# Mutating a nanobody against a nitrilase/cyanide hydratase and apolipoprotein N-acyltransferase

Target, possibly one domain of the protein: MKSDLSERGETFREFWTERHLATLTTVRPDGTPHVVAVGVTVDFATGIARVITFRSSKKARMIKEAGEKGIPVAACQIDGPRWSTLEGRAVLREDPESVRDAENRYAARYRQPKPNPERVVIEITVTRVLGNA

Starting nanobody: QVKLEESGGGSVQAGGSLRLSCAASGHTSNILAMGWFRQVPGKEREGVARIVTDSGGTWYADSVRDRFTISQDNAKNTVYLQMNSLKLEDTAIYYCTLELELNGNPFSYRKVWGQGTQVTVSS

The predicted pose of the binder on its target:
Amino acid sequence: MKSDLSERGETFREFWTERHLATLTTVRPDGTPHVVAVGVTVDFATGIARVITFRSSKKARMIKEAGEKGIPVAACQIDGPRWSTLEGRAVLREDPESVRDAENRYAARYRQPKPNPERVVIEITVTRVLGNA
Amino acid sequence: QVKLEESGGGSVQAGGSLRLSCAASGHTSNILAMGWFRQVPGKEREGVARIVTDSGGTWYADSVRDRFTISQDNAKNTVYLQMNSLKLEDTAIYYCTLELELNGNPFSYRKVWGQGTQVTVSS
């Protein structure tokens, strides 16, 4: 069941639509953290957050190895006193339609991404939201 | 230095329309996005609409979706806000904004604000 984030209010939706980068935190198989900077787009009606990356990246490979079960992740944005974290479960999407959709969403928030045949999508089903925004 | 100049504000009856314009001048290379915020005195500024300059991607606040349209003129560093079906609650000072890329790094940016233009909607 997907979370409906549209009811969290305008301040939350605005914060995740403004131009901010986030950290994406994953846990390696050995239990140690992996944290990198990413762009994130959020579909508030479906509760899906998306991160575009390339197939060979560490985060993509770890998520791919977990298959359809996925892995727990967190994406956090900070802007001065404002902050918000999306916690959820991530799977990897490699099909052209999912990649194109994620690229269009990224373009609407950040900028038009350059074509990249190695691009893949981390799809995060958001299950919990933390923060004051 | 970059400067923003808003125009097109004024008074209109509820149900009416206004079109705001905002022109960027000065060092305008590397503009990533332009947009509009509004502020009712005594309240915090709220985002209204935003357009990403290279993709044309748009965002709108829920309160204005389907009534307001943001657009840009790619040659003039100018953004427009067409405001239709205006309501009393749309009364505010409207500020143009832009996001300016810093140091050639698209993930490092500064937001620039205009002086604001008053929009007053009356019954």
């Amino acid at each position: 069941m997907k979370s409906d984030l549209s009811e969290r209010g305008e301040t939350f939706r605005e914060f995740w639509t403004e131009r901010h980068l986030a950290t994406l935190t994953t846990v390696r198989p050995d239990g140690t953290p992996h944290v990198v900077a990413v762009g994130v787009t959020v579909d508030f009606a479906t509760g899906i957050a998306r991160v575009i990356t390339f197939r060979s990246s560490k985060k993509a490979r770890m998520i791919k190895e977990a298959g359809e079960k996925g892995i727990p992740v967190a994406a956090c944005q900070i802007d001065g006193p404002r902050w918000s974290t999306l916690e959820g479960r991530a799977v990897l999407r490699e099909d052209p339609e999912s990649v194109r959709d994620a690229e269009n969403r990224y373009a609407a928030r950040y900028r038009q991404p350059k074509p990249n045949p190695e691009r893949v999508v981390i799809e995060i089903t958001v299950t919990r939201v933390l923060g004051n925004a | 230095q970059v400067k923003l100049e808003e125009s097109g504000g004024g008074s209109v009856q509820a149900g009416g329309s206004l079109r705001l314009s905002c022109a960027a001048s000065g060092h305008t290379s590397n503009i990533l996005a332009m947009g509009w915020f509004r502020q009712v005195p005594g309240k915090e500024r709220e985002g209204v609409a935003r357009i990403v300059t290279d993709s044309g991607g748009t965002w709108y606040a829920d309160s204005v979706r389907d009534r307001f349209t943001i657009s840009q003129d790619n040659a003039k560093n100018t953004v427009y806000l067409q405001m239709n079906s205006l309501k009393l609650e749309d009364t505010a000072i409207y500020y143009c904004t832009l996001e300016l890329e810093l140091n050639g790094n698209p993930f490092s940016y500064r937001k620039v604000w205009g002086q604001g233009t008053q929009v007053t909607v009356s019954s």

The site included a target helix bearing Glu10, Glu14 and Thr17, the following loop with Arg19 and Leu21, and a helix from Tyr106 to Tyr110 leading into Arg111 and Gln112. Numbering is sequential along each chain, not by an antibody scheme.

Every structure and effect described here comes from a computed prediction of the interface, not a measurement. Each variant carried mutations in the nanobody and was compared with the working design, the best up to that point.

## Asp54Glu/Gly57Met

In CDR2, Asp54 lay against target Arg111 and Gln112, hydrogen-bonding to the latter's backbone, while Gly57 grazed target Ala108. With these mutations, the predicted complex weakened sharply, and the starting design stayed. No reliable pose emerged. Both side chains grew, so crowding is one possible cause.

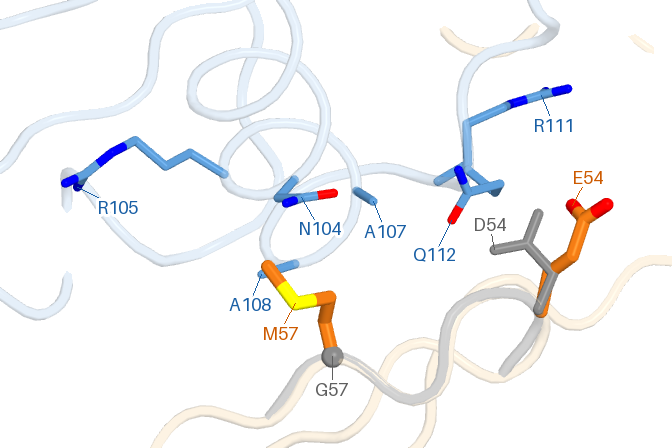
Asp54Glu/Gly57Met near target Ala108, Arg111 and Gln112, with old side chains gray, new ones orange and target residues blue. Here and below, any dashes link polar atoms that lie close in one sampled model; the description keeps to bonds found in a majority of the models.

## Ser55Glu/Pro106Phe

Ser55 in CDR2 touched target Ala107 and Gln112 and hydrogen-bonded to the Ala107 backbone. Pro106 in CDR3 rested on target Arg111 and made a backbone hydrogen bond to target Arg19. Predicted affinity fell steeply, and the pair was dropped. The model could not place this variant convincingly, perhaps because glutamate cannot mimic serine's short-range bond.

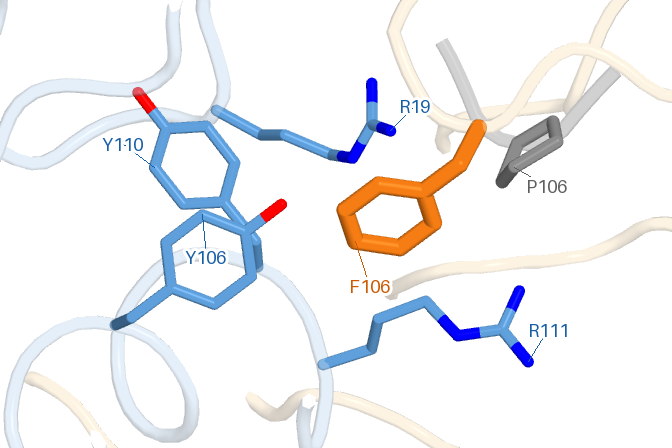
Pro106Phe with target Arg19, Tyr106, Tyr110 and Arg111.

## Pro106Thr/Tyr109Trp

Both mutations lay in CDR3. Pro106 touched target Arg19 and Arg111, while Tyr109 leaned on Arg19 and hydrogen-bonded to its backbone. The modelled interaction was greatly reinforced, and this became the working design.

Thr106 hydrogen-bonded to target Arg111, and Trp109 kept both of tyrosine's contacts, although binder Trp59 lost a hydrogen bond to target Thr17. The new hydroxyl may have helped, as may a broader ring against arginine, but neither was tested alone.

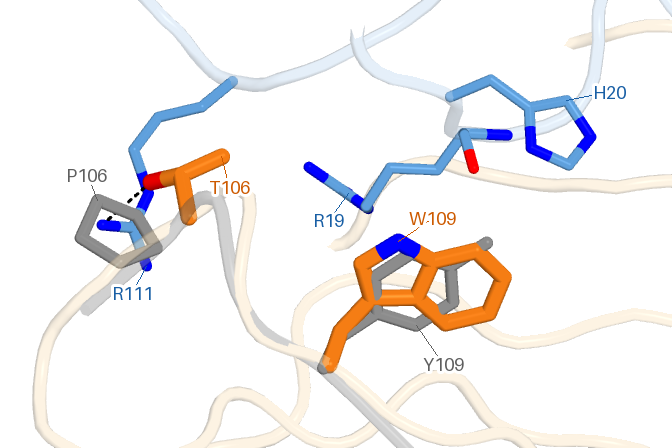
Pro106Thr/Tyr109Trp with target Arg19, His20 and Arg111.

## Leu32Gln/Val52Phe/Phe107Met

Leu32 in CDR1 contacted target Arg19, Val52 in CDR2 met target Arg109, and Phe107 in CDR3 sat against target Leu21 and Tyr110. The complex was predicted to weaken greatly, and the variant was discarded. With three packing residues altered and no trustworthy pose, the cause remained unclear.

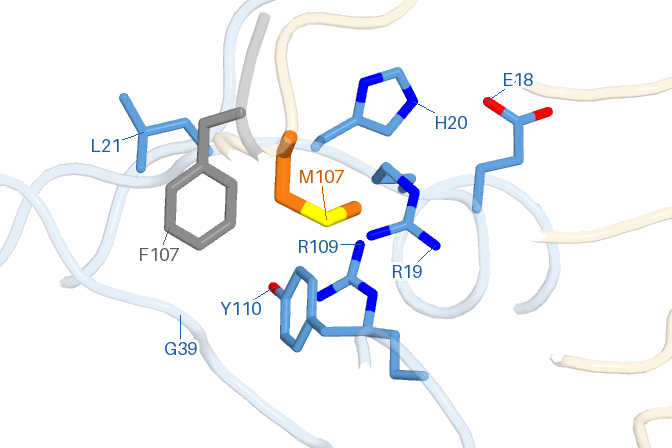
Phe107Met with target Arg19, Leu21 and Tyr110.

## Glu101Tyr/Thr106Ala

Two CDR3 residues held target Arg111, Glu101 by a salt bridge and Thr106 by a hydrogen bond. Expected affinity was badly compromised, so the working design stood. The pose was uncertain, but removing both partners of one arginine is a plausible reason.

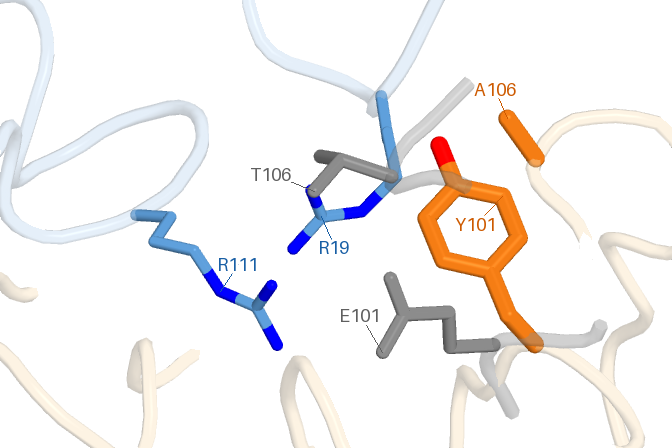
Glu101Tyr/Thr106Ala with target Arg19 and Arg111.

## Arg50Ser/Ser55Arg/Thr106Ala

Arg50 in CDR2 hydrogen-bonded to the backbone of target Arg109 but sat near the like charge of target Arg19. Ser55 and Thr106 bonded to target Ala107 and Arg111, respectively. The predicted interaction was severely undermined, and none of these mutations was kept. No dependable structure resulted. Any relief of repulsion may have been outweighed by lost bonds and a new arginine at 55.

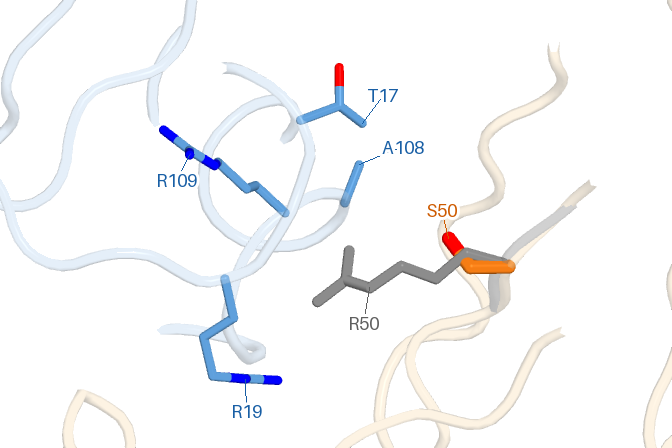
Arg50Ser with target Thr17, Arg19 and Arg109.

## Arg50His/Asp54Ser/Trp59Phe

In CDR2, Arg50 still bonded to target Arg109 beside target Arg19. Asp54 had a salt bridge to target Arg111 as well as its Gln112 bond, and Trp59 covered target Glu14 and Thr17. The modelled complex strengthened, making this the working design.

His50 nestled against target Arg19, Ser54 kept the Gln112 bond without the salt bridge, and Phe59 additionally reached target Glu18. Elsewhere, binder Leu32 shifted from Arg19 to Arg111, binder Ala33 met Arg19, and framework Asp62 gained a backbone hydrogen bond to target Glu14. Binder Thr106 lost its Arg111 bond, and binder Phe107 left target Tyr110. A largely neutral histidine plausibly eased repulsion with Arg19, though the three mutations share the credit.

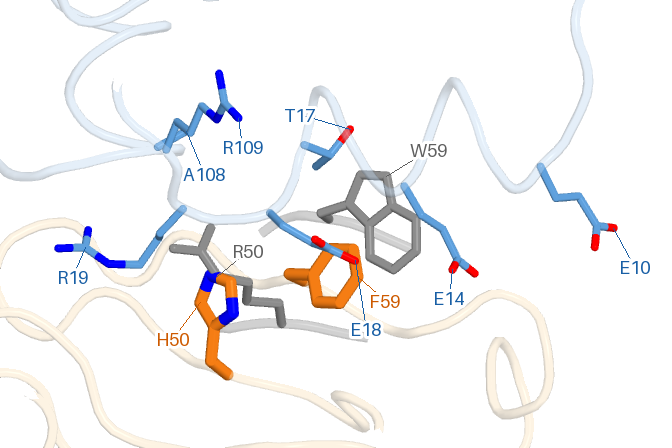
Arg50His/Trp59Phe with target Glu14, Thr17, Glu18 and Arg19.

## Val52Ile/Gly57Ser/Glu99Tyr

Val52 brushed target Arg19 and the stretch from Ala107 to Arg111, Gly57 skimmed target Ala108, and Glu99 in CDR3 formed a salt bridge with Arg19. Computed affinity dropped far, and the variant was set aside. Its placement was unresolved, but the lost charge pair is a natural suspect.

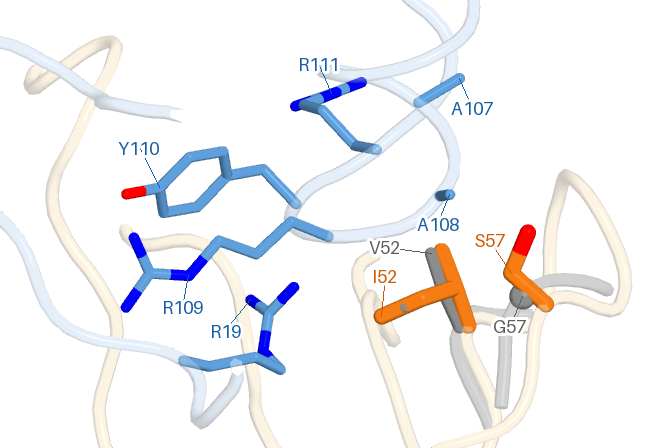
Val52Ile/Gly57Ser with target Arg19, Ala108 and Tyr110.

## Ser55Ile/Glu99Ala

Ser55 hydrogen-bonded to the backbone of target Ala107, and Glu99 paired with target Arg19. The interaction was predicted to suffer heavily, leaving the working design in place. No credible pose was found, perhaps because neither nonpolar side chain could replace those polar links.

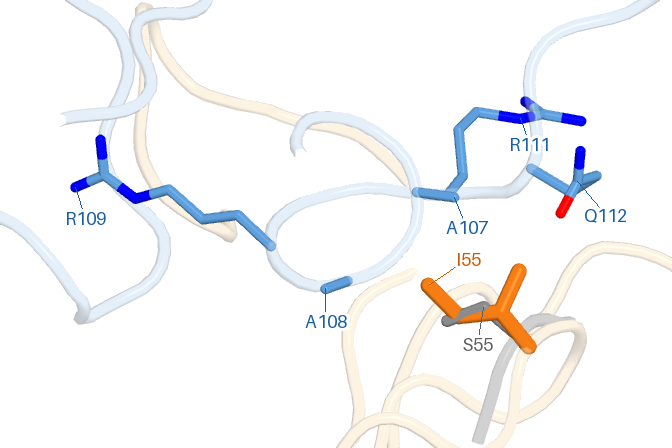
Ser55Ile with target Ala107, Ala108 and Gln112.

## Ser54His/Glu99Gln

Ser54 bonded to the backbone of target Gln112, while Glu99 countered the charge of target Arg19. The predicted complex became much weaker and the pair was rejected. Glutamine keeps glutamate's shape, which hints that charge mattered, but with no firm pose the bulkier histidine was equally suspect.

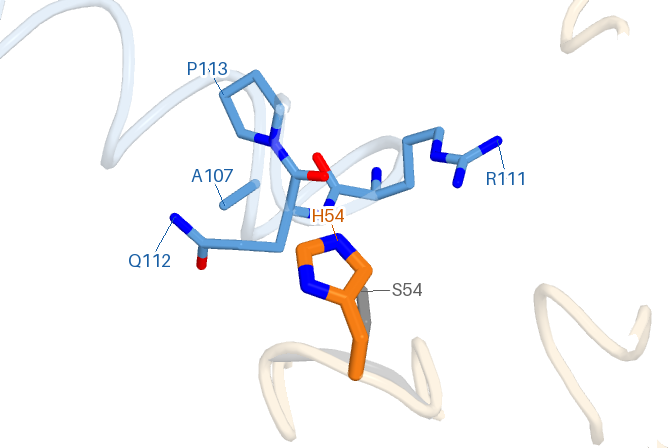
Ser54His with target Arg111, Gln112 and Pro113.

## Val52Pro/Ser55Pro

Val52 lightly touched target Arg19 and Ala107 through Arg111, and Ser55 held the Ala107 backbone. Modelled affinity declined sharply, and neither proline was retained. The binder had no well-defined position. Proline restricts the backbone and donates no hydrogen bond, so two may have distorted CDR2.

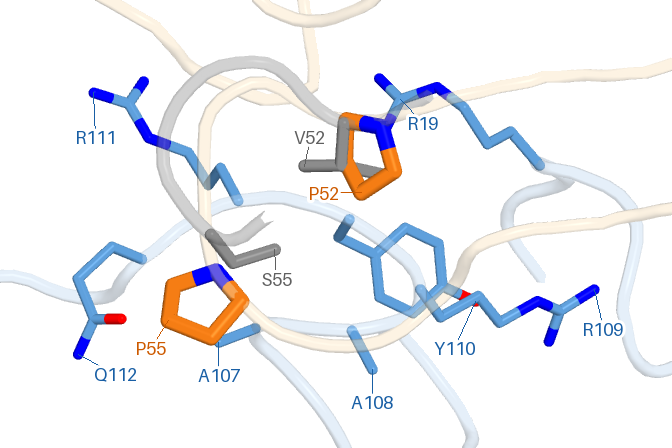
Val52Pro/Ser55Pro with target Arg19, Ala107 and Tyr110.

## Leu32Val/Phe107Met

Leu32 now rested on target Arg111, and Phe107 on target Leu21 and Val38. The predicted interaction was reinforced, and this variant became the working design.

Met107 kept both contacts and added target Ala37. Val32 only brushed target Arg19 and Tyr110, while binder Glu101 settled against Arg111. Flexible methionine may fit this nonpolar patch better, and the shorter valine may have made room for Glu101. Met107 had also appeared in Leu32Gln/Val52Phe/Phe107Met, so that loss more likely arose from its companions or the earlier background.

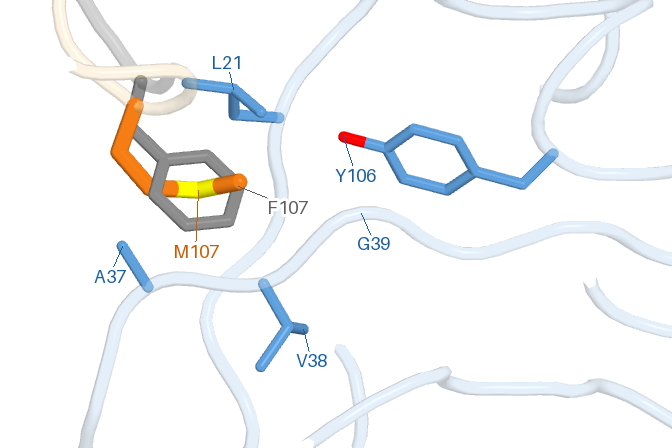
Phe107Met with target Leu21, Ala37 and Val38.

## Val32Leu/Glu101Ser/Thr106Arg

Val32 grazed target Arg19 and Tyr110, Glu101 lay along target Arg111 in a salt bridge, and Thr106 skimmed target Tyr106 and Arg111. The computed complex weakened greatly, so these mutations were abandoned. The pose was unreliable, but removing an acid and adding a base beside Arg111 probably replaced attraction with repulsion.

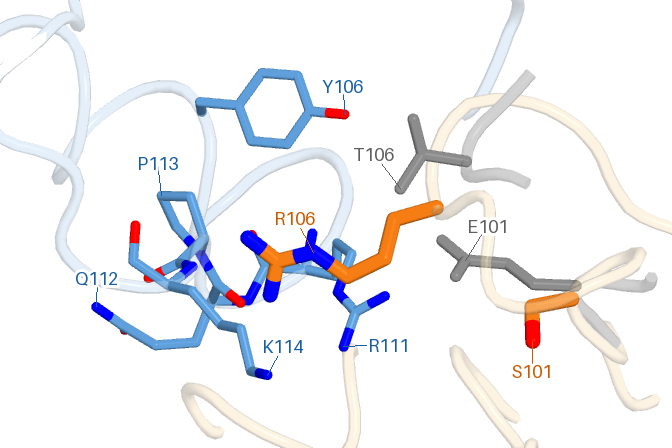
Glu101Ser/Thr106Arg with target Tyr106, Arg111 and Lys114.

## His50Thr/Ser54Arg

His50 lay against target Arg19, and Ser54 bonded to the backbone of target Gln112. Predicted affinity was heavily compromised, and the working design was unchanged. No convincing arrangement emerged. Threonine may have been too short to reach Arg19, and arginine at 54 may have repelled target Arg111.

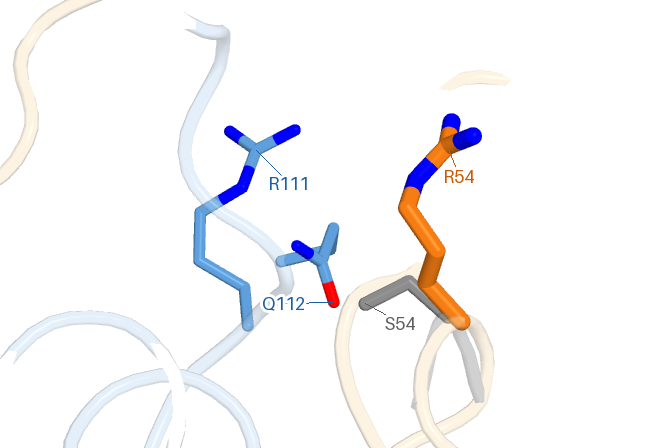
Ser54Arg with target Arg111 and Gln112.

## Val52Pro/Ser55Gly

Val52 now sat against target Tyr110, with Ser55 still bonded to target Ala107. The modelled interaction was strongly undermined, and the pair was not adopted. The pose was again doubtful. Glycine adds no bulk, so the missing hydroxyl or an altered loop shape seems likelier than crowding at 55.

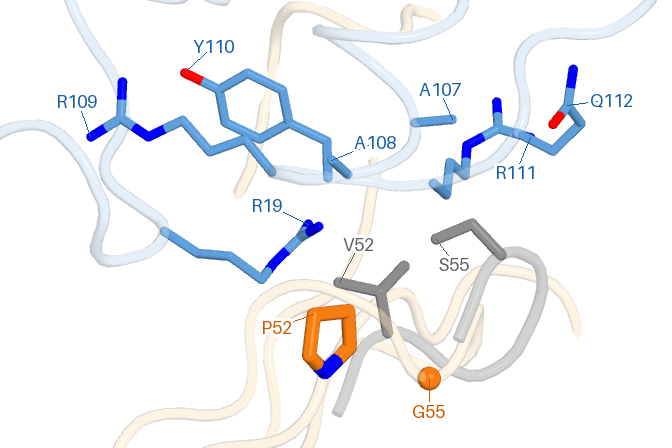
Val52Pro/Ser55Gly with target Ala107, Tyr110 and Arg111.

## Ser54His/Gly57Ser

Ser54 held the backbone of target Gln112, and Gly57 just reached target Ala108. The complex was expected to be far weaker, and the working design stood, with no secure pose for the variant. Histidine at 54 had now fared poorly with Glu99 intact too, suggesting limited room, though Gly57Ser could also have been responsible.

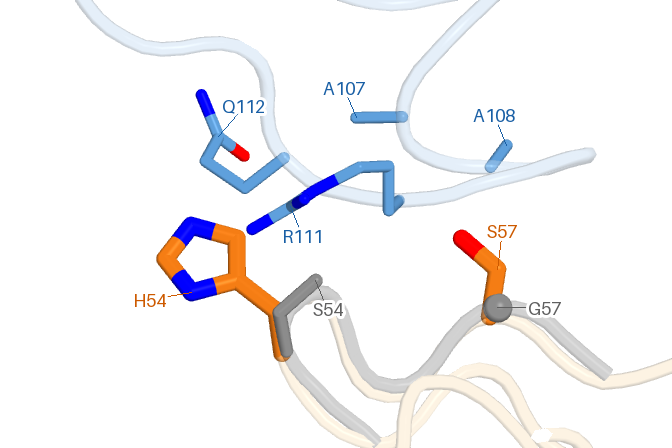
Ser54His/Gly57Ser with target Ala108, Arg111 and Gln112.

## The final design

The best design overall carried Leu32Val/Arg50His/Asp54Ser/Trp59Phe/Pro106Thr/Phe107Met/Tyr109Trp. It was predicted to bind far better than the start, with a confidently modelled interface.

Final nanobody: QVKLEESGGGSVQAGGSLRLSCAASGHTSNIVAMGWFRQVPGKEREGVAHIVTSSGGTFYADSVRDRFTISQDNAKNTVYLQMNSLKLEDTAIYYCTLELELNGNTMSWRKVWGQGTQVTVSS

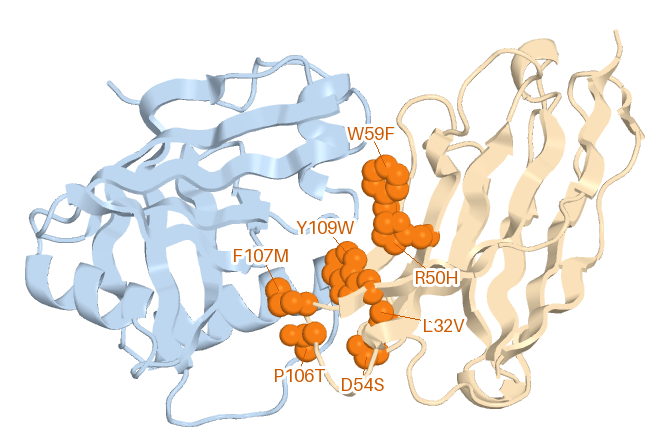
The final complex, with the target pale blue, the binder pale orange and mutated side chains as orange spheres.

## What this target wants from a binder

The predictions favored an acidic partner for each of two target arginines: binder Glu99 for Arg19 and binder Glu101 for Arg111. They also favored uncharged packing around Arg19, supplied by binder Ala33, His50 and Trp109. That tryptophan also covered target His20, Leu21 and Tyr110.

In CDR2, the favored residues were small. Ser54 and Ser55 hydrogen-bonded to the backbones of target Gln112 and Ala107, Val52 met target Tyr110, and position 57 stayed glycine. Larger nonpolar side chains suited two other patches, with binder Phe59 over target Glu14, Thr17 and Glu18, and binder Met107 on target Leu21, Ala37 and Val38. Binder positions 32 and 106 ended with compact valine and threonine.

The predictions argued against removing either glutamate, replacing Ser55, enlarging positions 52, 54 or 57, putting proline at 52, or adding arginine near target Arg111. Because every variant combined mutations, these are patterns across designs rather than isolated effects.